Scientist: In the starting model, a tyrosine on the target lies against two of the binder's helices at once. The target is a GGDEF domain-containing protein from Priestia, and the design is an 84-residue minibinder.

The target sequence is MSTRQGRTFFVRQAEKMFISLMKRGGVAGIIMFDIDYFKTVNDTYGHEMGDAVLRKISEVVQKNVRPADIIGRYGGEEFIVYLPATALYEAHSLAAQLREAIQNTAVEADGVKIRVTASFGVAALDIQLGNAACTLDEFVRKADQALYTAKRNGRNRVEV

The starting binder is STEREIRDLFDEIMEAAERGDDRRAKELMNRLESVVARNPQFIDRAEEILAEKDRKAKSPRGQKAVDDLRKMIDFLRALAAKNQ

Backbone model:
């Protein structure tokens, strides 16, 4: 994810798969995550370091997802991933994998090396044919609420 | 019965894994997760069935399937405990 792809881009791409999920049934997951203390990174090390962090995190996400997964930026330091055909355990496992990979990755700019962490919210849907379903916005909100809990509970963690 | 469904899913997962049908094994794993998550009273029984499969799994694919199933069941137990 080398270009800014905002909330609208993510929604357009994910909506296509979400409509299919609602029609056919199945499972899907969402991971929403936020870089811990990103404002402090910018304030302490400057925006060039902040940009380097965002680029490195994008690389980590791209390496760990599958071709069918849809990745987006939901804000300046917020990332979102739609995971088709993915139940809660698998979605949680991927988020935990990303958390570890981010924590263990050094970011370097101008001879300065730092590490950052991220906090993750995970949600999943299990849609059976004939059942009432939620909207994509409601699904995203479940992941966002879990992300809020992760930040409240000490950051650098995955919540469901 | 729910217990019979859980046992059948374990059997089918092991069979699919042994023949290398990773897509089918994943589909069955997702279904097993859904059944157990909705019926957490069966977590202990699922662990018993997994132990039986573990004792019988002799191939690398079978062992990997057992390992994956163990991780999923452990996750569901932790989730059920958190929600109480």
């Amino acid at each position: 994810m080398s270009t800014r792809q905002g909330r609208t881009f993510f929604v357009r791409q994910a909506e296509k798969m979400f409509i299919s999920l609602m029609k056919r049934g199945g499972v899907a997951g969402i991971i929403m995550f936020d870089i811990d203390y990103f404002k402090t990174v910018n304030d302490t090390y400057g925006h060039e370091m902040g940009d380097a962090v965002l680029r490195k995190i994008s690389e980590v996400v791209q390496k760990n997802v599958r071709p069918a997964d849809i990745i987006g930026r939901y804000g300046g330091e917020e990332f979102i991933v739609y995971l088709p055909a993915t139940a809660l355990y698998e979605a949680h496992s991927l988020a935990a994998q990303l958390r570890e990979a981010i924590q263990n990755t050094a970011v370097e700019a101008d001879g300065v090396k730092i590490r950052v962490t991220a906090s993750f919210g995970v949600a999943a849907l299990d849609i059976q044919l004939g059942n009432a379903a939620c909207t994509l916005d409601e699904f995203v909100r479940k992941a966002d609420q879990a992300l809020y809990t992760a930040k409240r509970n000490g950051r650098n963690r995955v919540e469901v | 019965s729910t217990e019979r469904e859980i046992r059948d899913l374990f059997d089918e997962i092991m069979e699919a894994a042994e023949r290398g049908d990773d897509r089918r094994a994943k589909e069955l794993m997702n279904r097993l997760e859904s059944v157990v998550a909705r019926n957490p009273q069966f977590i202990d029984r699922a662990e018993e069935i997994l132990a039986e499969k573990d004792r019988k799994a002799k191939s690398p694919r079978g062992q990997k399937a057992v390992d994956d199933l163990r991780k999923m069941i452990d996750f569901l137990r932790a989730l059920a405990a958190k929600n109480q």

How does the binder sit around that tyrosine?

Colleague: That is Y89, near the start of a target helix. The binder's helix 2 runs along the preceding loop and reaches target D126, while its helix 4 covers target L88, Y89 and H92. All structures here are models, and every effect on binding is predicted from them, not measured. Each mutant is compared with the parent, the best binder up to that point.

Scientist: What does E33D/K71I do?

Colleague: It gives a predicted loss. Binder E33, in helix 2, packs against target A87 and Y89 and hydrogen-bonds to the backbone of L88 and Y89. Here the shorter D33 keeps only the Y89 packing. In helix 4, I71 merely grazes the Y89 that K71 rested against. Either substitution could be responsible.

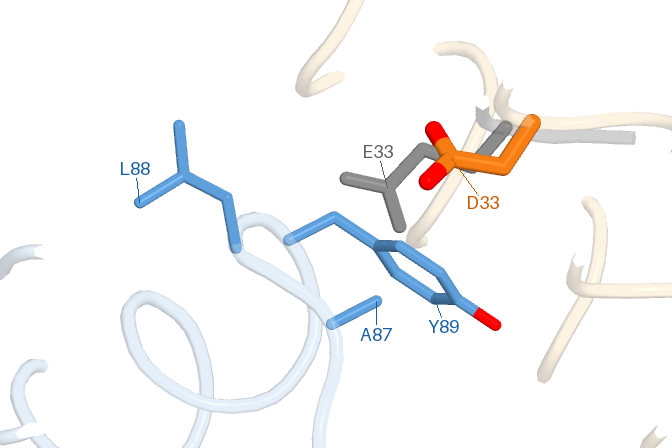
E33D is shown near A87, L88 and Y89, with the old side chain gray, the new one orange and target residues blue. Each close-up shows one of several predicted models, with close polar atoms joined by dashes; the description keeps to bonds found in a majority of the models.

Scientist: And E33Q?

Colleague: A predicted loss as well. Q33 keeps the backbone hydrogen bonds but gives up packing on target A87. Backbone NH groups at the start of a helix suit a negative charge, so a neutral amide may be a poorer partner.

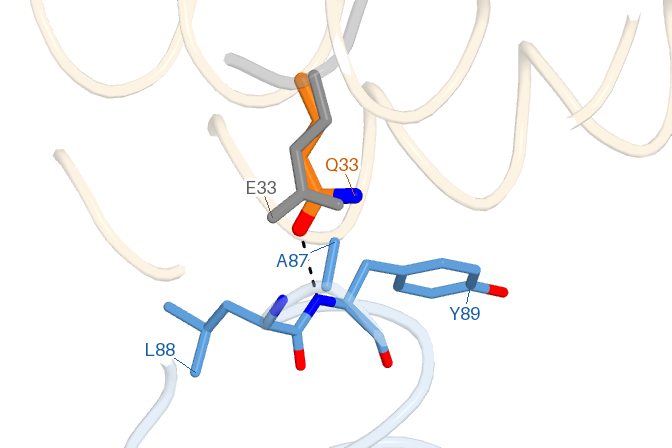
E33Q is shown with target A87, L88 and Y89.

Scientist: What about S34D?

Colleague: The predicted loss is large. Binder S34, in helix 2, hydrogen-bonds to target D126, whereas the mutant has no reliable docked arrangement. Bringing two carboxylates together probably causes repulsion.

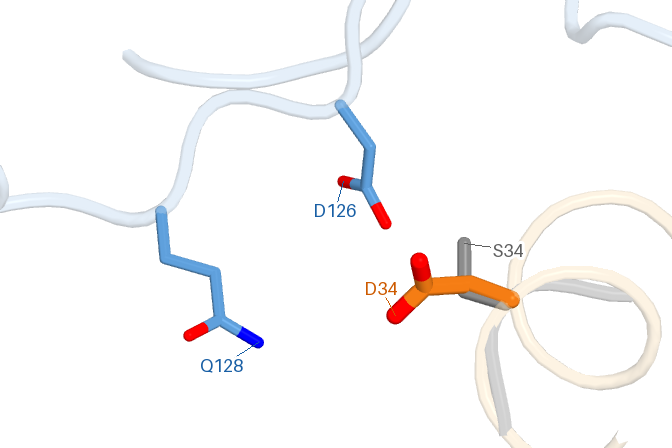
S34D is overlaid on the parent's pose near target D126 and Q128.

Scientist: How does K26I/R38I fare?

Colleague: It takes a large predicted loss. At opposite ends of helix 2's contact face, K26 forms a salt bridge with target E90 and R38 forms one with D126. K26 also bonds to the target's A85 backbone. Isoleucine can do none of this, which may be why the binder's placement becomes uncertain.

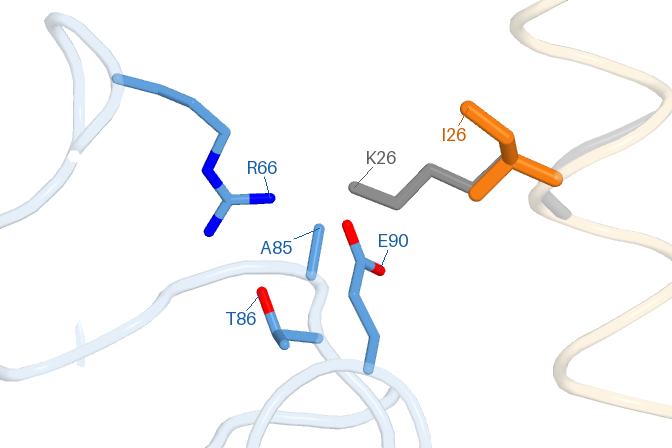
K26I is overlaid on the parent's pose near target R66, A85, T86 and E90.

Scientist: And N30F/D68N?

Colleague: Another large predicted loss, with no trustworthy complex. Binder N30, in helix 2, fits against target V27 and A87, where a phenyl ring may be too bulky. D68, in helix 4, only brushes Y89, but its share cannot be separated.

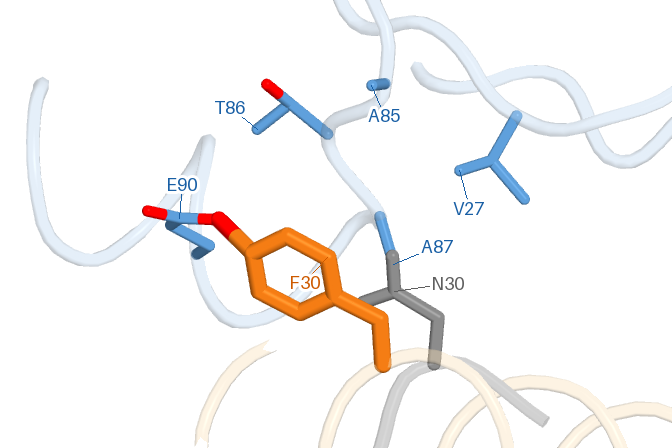
N30F is shown with target V27, A85, T86, A87 and E90.

Scientist: What happens with F75W?

Colleague: The result is a predicted loss. Both rings, projecting from helix 4, pack against target L88, Y89 and H92, so the contacts don't explain it. The larger indole may simply fit less comfortably.

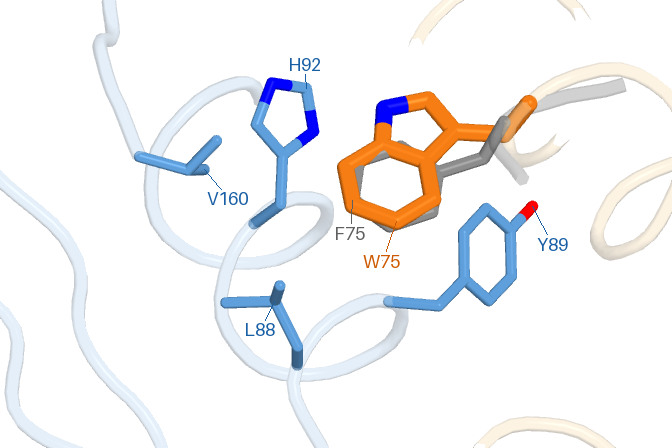
F75W is shown with target L88, Y89, H92 and V160.

Scientist: What about K26R/E33D?

Colleague: That brings a large predicted gain and becomes the parent. R26 keeps the salt bridge to target E90 and adds packing against it, though it loses the A85 backbone bond and stays near the positive R66. This time D33 retains its backbone bonds to L88 and Y89. Binder N30 gains hydrogen bonds to target E90 and the A87 backbone, while S34 loses its bond to D126. Since E33D behaved differently alongside K71I, its surroundings seem to matter, and this pair alone cannot apportion the credit.

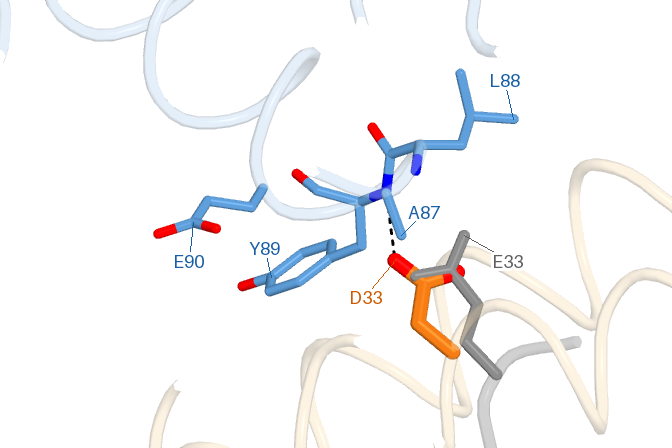
E33D is shown with target A87, L88, Y89 and E90.

Scientist: And R7E/R23D/A37Q?

Colleague: A predicted gain, so all three carry forward. In helix 2, Q37 reaches target L88, where alanine had no steady contact. Binder R26 also picks up hydrogen bonds to target T86 and the A85 backbone. Positions 7, in helix 1, and 23, in helix 2, make no lasting target contact before or after. Their charge reversals could act indirectly, so Q37 cannot claim the gain alone.

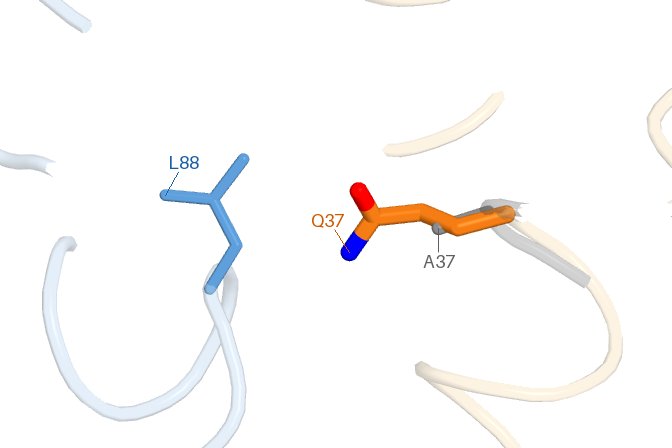
A37Q is shown with target L88.

Scientist: Does I73L change anything?

Colleague: The prediction is essentially level, and the parent stays. Neither side chain at this helix 4 position touches the target consistently, so a similar hydrophobic residue has little to alter.

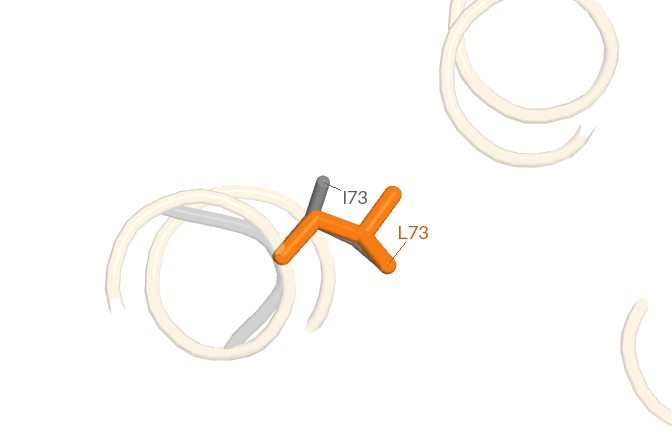
I73L is shown with no target residue close enough to draw.

Scientist: How about Q37Y/K82W?

Colleague: There the predicted loss is large. Y37 still lies against target L88. In the parent, K82, late in helix 4, hydrogen-bonds to the backbone of V160, the target's last residue, and W82 loses steady contact altogether. Binder L79 gains packing on V160, evidently without compensating. The missing lysine is a plausible cause, though tyrosine's bulk may contribute.

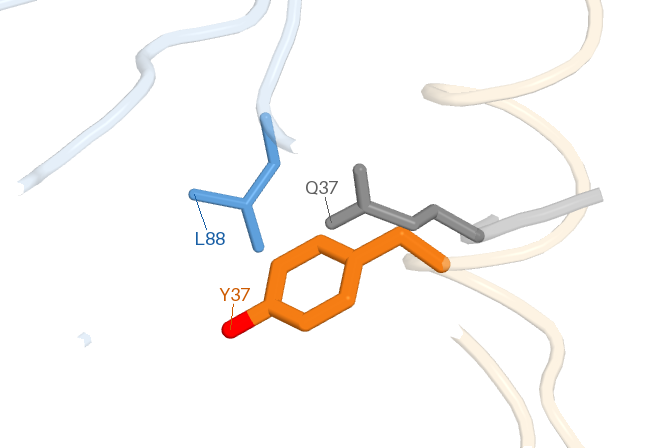
Q37Y is shown with target L88.

Scientist: What does the reversal D33E do?

Colleague: It produces a large predicted loss, which isolates the value of aspartate in this parent. E33 still bonds to the backbone of target L88 and Y89, and even adds L88 packing. However, binder N30 loses contact with target T86, and Q37 with L88. The extra methylene may hold helix 2 in a less favorable position.

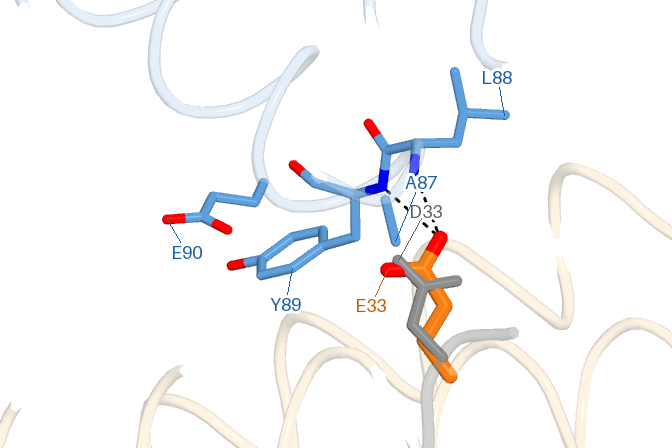
D33E is shown with target A87, L88, Y89 and E90.

Scientist: And S34V?

Colleague: This one is a predicted gain and becomes the parent. Serine's hydrogen bond to target D126, present again in the preceding model, gives way to valine packing against that residue. The bond therefore looks dispensable. A small neutral side chain may fill the space without the repulsion suspected for aspartate.

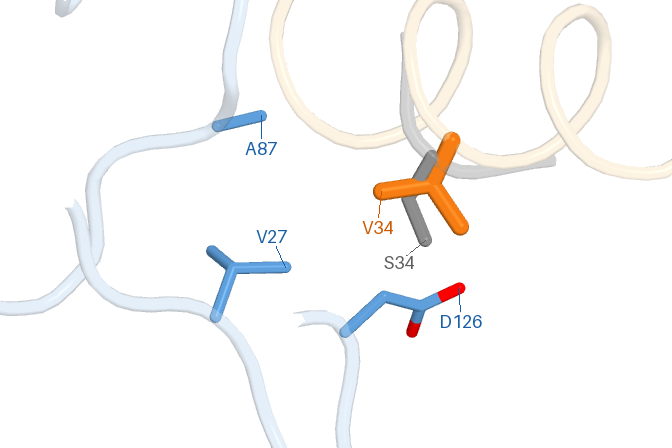
S34V is shown with target V27, A87 and D126.

Scientist: What comes of Q37N/M72K/F75A?

Colleague: A large predicted loss, and the binder finds no dependable placement. In the parent, Q37 contacts target L88, M72 in helix 4 contacts Y89, and F75 spans L88, Y89, H92 and V160. Shortening two side chains and charging the third probably strips much of the hydrophobic packing, but their effects are entangled.

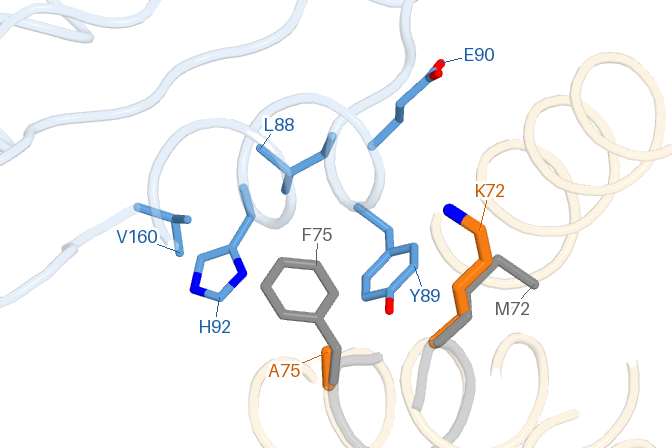
F75A and M72K are overlaid on the parent's pose near target L88, Y89, E90, H92 and V160.

Scientist: And K71L?

Colleague: No appreciable change is predicted, so K71 stays. Leucine only skims target Y89, where lysine packed against it, suggesting that this contact contributes little.

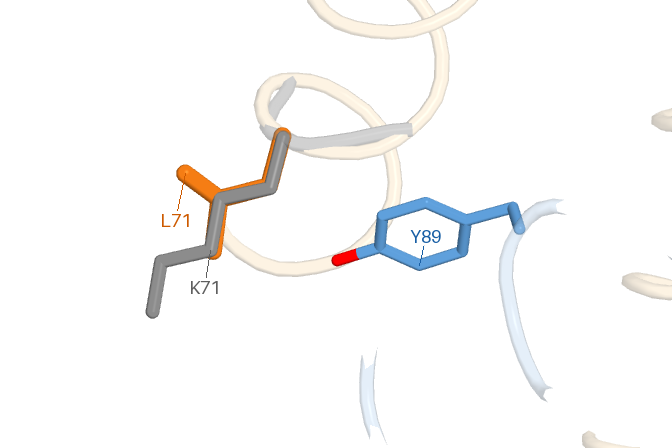
K71L is shown with target Y89.

Scientist: What about N30D/Q37W/L79F?

Colleague: The models give a large predicted loss and no convincing complex. By now binder N30 hydrogen-bonds to target E90 and the backbone of A85 and A87. Aspartate lacks its donor group and would face the negative E90. Binder Q37 and helix 4's L79 both touch target L88, where larger rings could crowd each other. Any of these could contribute.

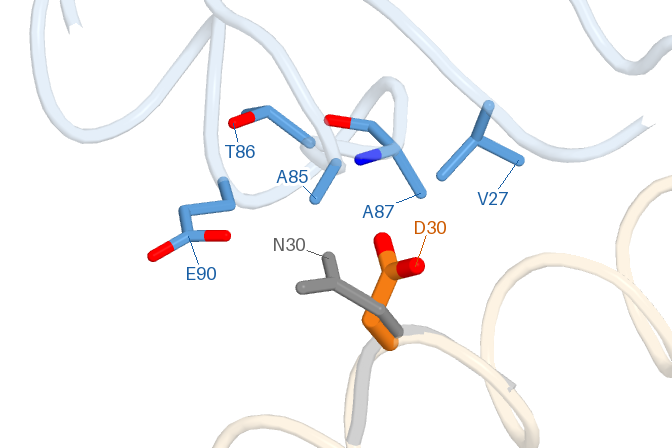
N30D is overlaid on the parent's pose near target V27, A85, T86, A87 and E90.

Scientist: And R38K/K71R/F75N?

Colleague: The predicted loss is large, with the docking unresolved. R38K and K71R keep their charge, although lysine may not reproduce R38's salt bridge to target D126 and packing on Q128. F75N puts a small polar group against the patch around target L88 and Y89. That is the likeliest cause, but it is not isolated.

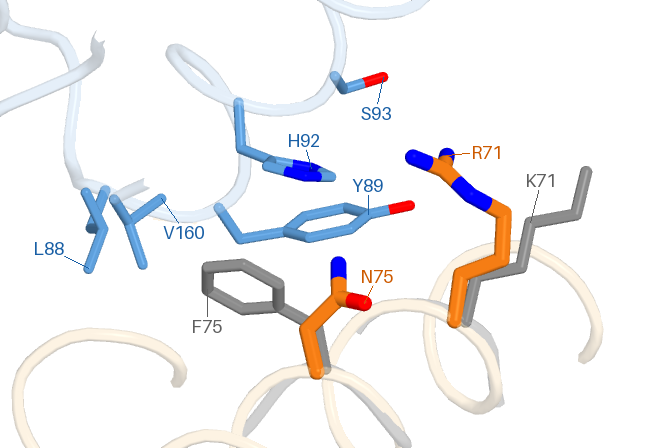
F75N and K71R are overlaid on the parent's pose near target L88, Y89, H92, S93 and V160.

Scientist: Which design comes out best overall?

Colleague: The one carrying R7E/R23D/K26R/E33D/S34V/A37Q, a large predicted gain over the start, with a confidently modelled interface.

Its sequence is STEREIEDLFDEIMEAAERGDDDRARELMNRLDVVVQRNPQFIDRAEEILAEKDRKAKSPRGQKAVDDLRKMIDFLRALAAKNQ

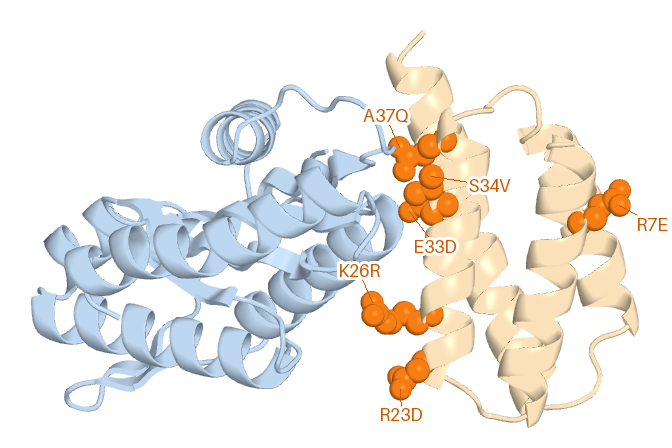
The final complex is shown with the target pale blue, the binder pale orange and side chains that differ from the start as orange spheres.

Scientist: So what does this target want from a binder?

Colleague: The predictions favor a short carboxylate at binder position 33, meeting the backbone of target L88 and Y89. They favor phenylalanine at 75 over the neighboring hydrophobic patch, and a small neutral residue such as valine at 34. Those preferences rest on single substitutions.

The evidence elsewhere comes from combinations. It favors binder M72, L79 and Q37 packing around target L88 and Y89, and N30 donating hydrogen bonds to the target's loop and E90. Positive side chains frame the site, with binder R26 facing target E90, R38 facing D126 and K82 reaching the V160 backbone. Positions 71 and 73 each tolerate leucine.

The predictions argue against an acid at 34, glutamate or glutamine at 33, and tryptophan at 75. More tentatively, they argue against shrinking F75, removing the flanking positive charges, placing an acid at 30, or putting bulky rings at 30 and 37.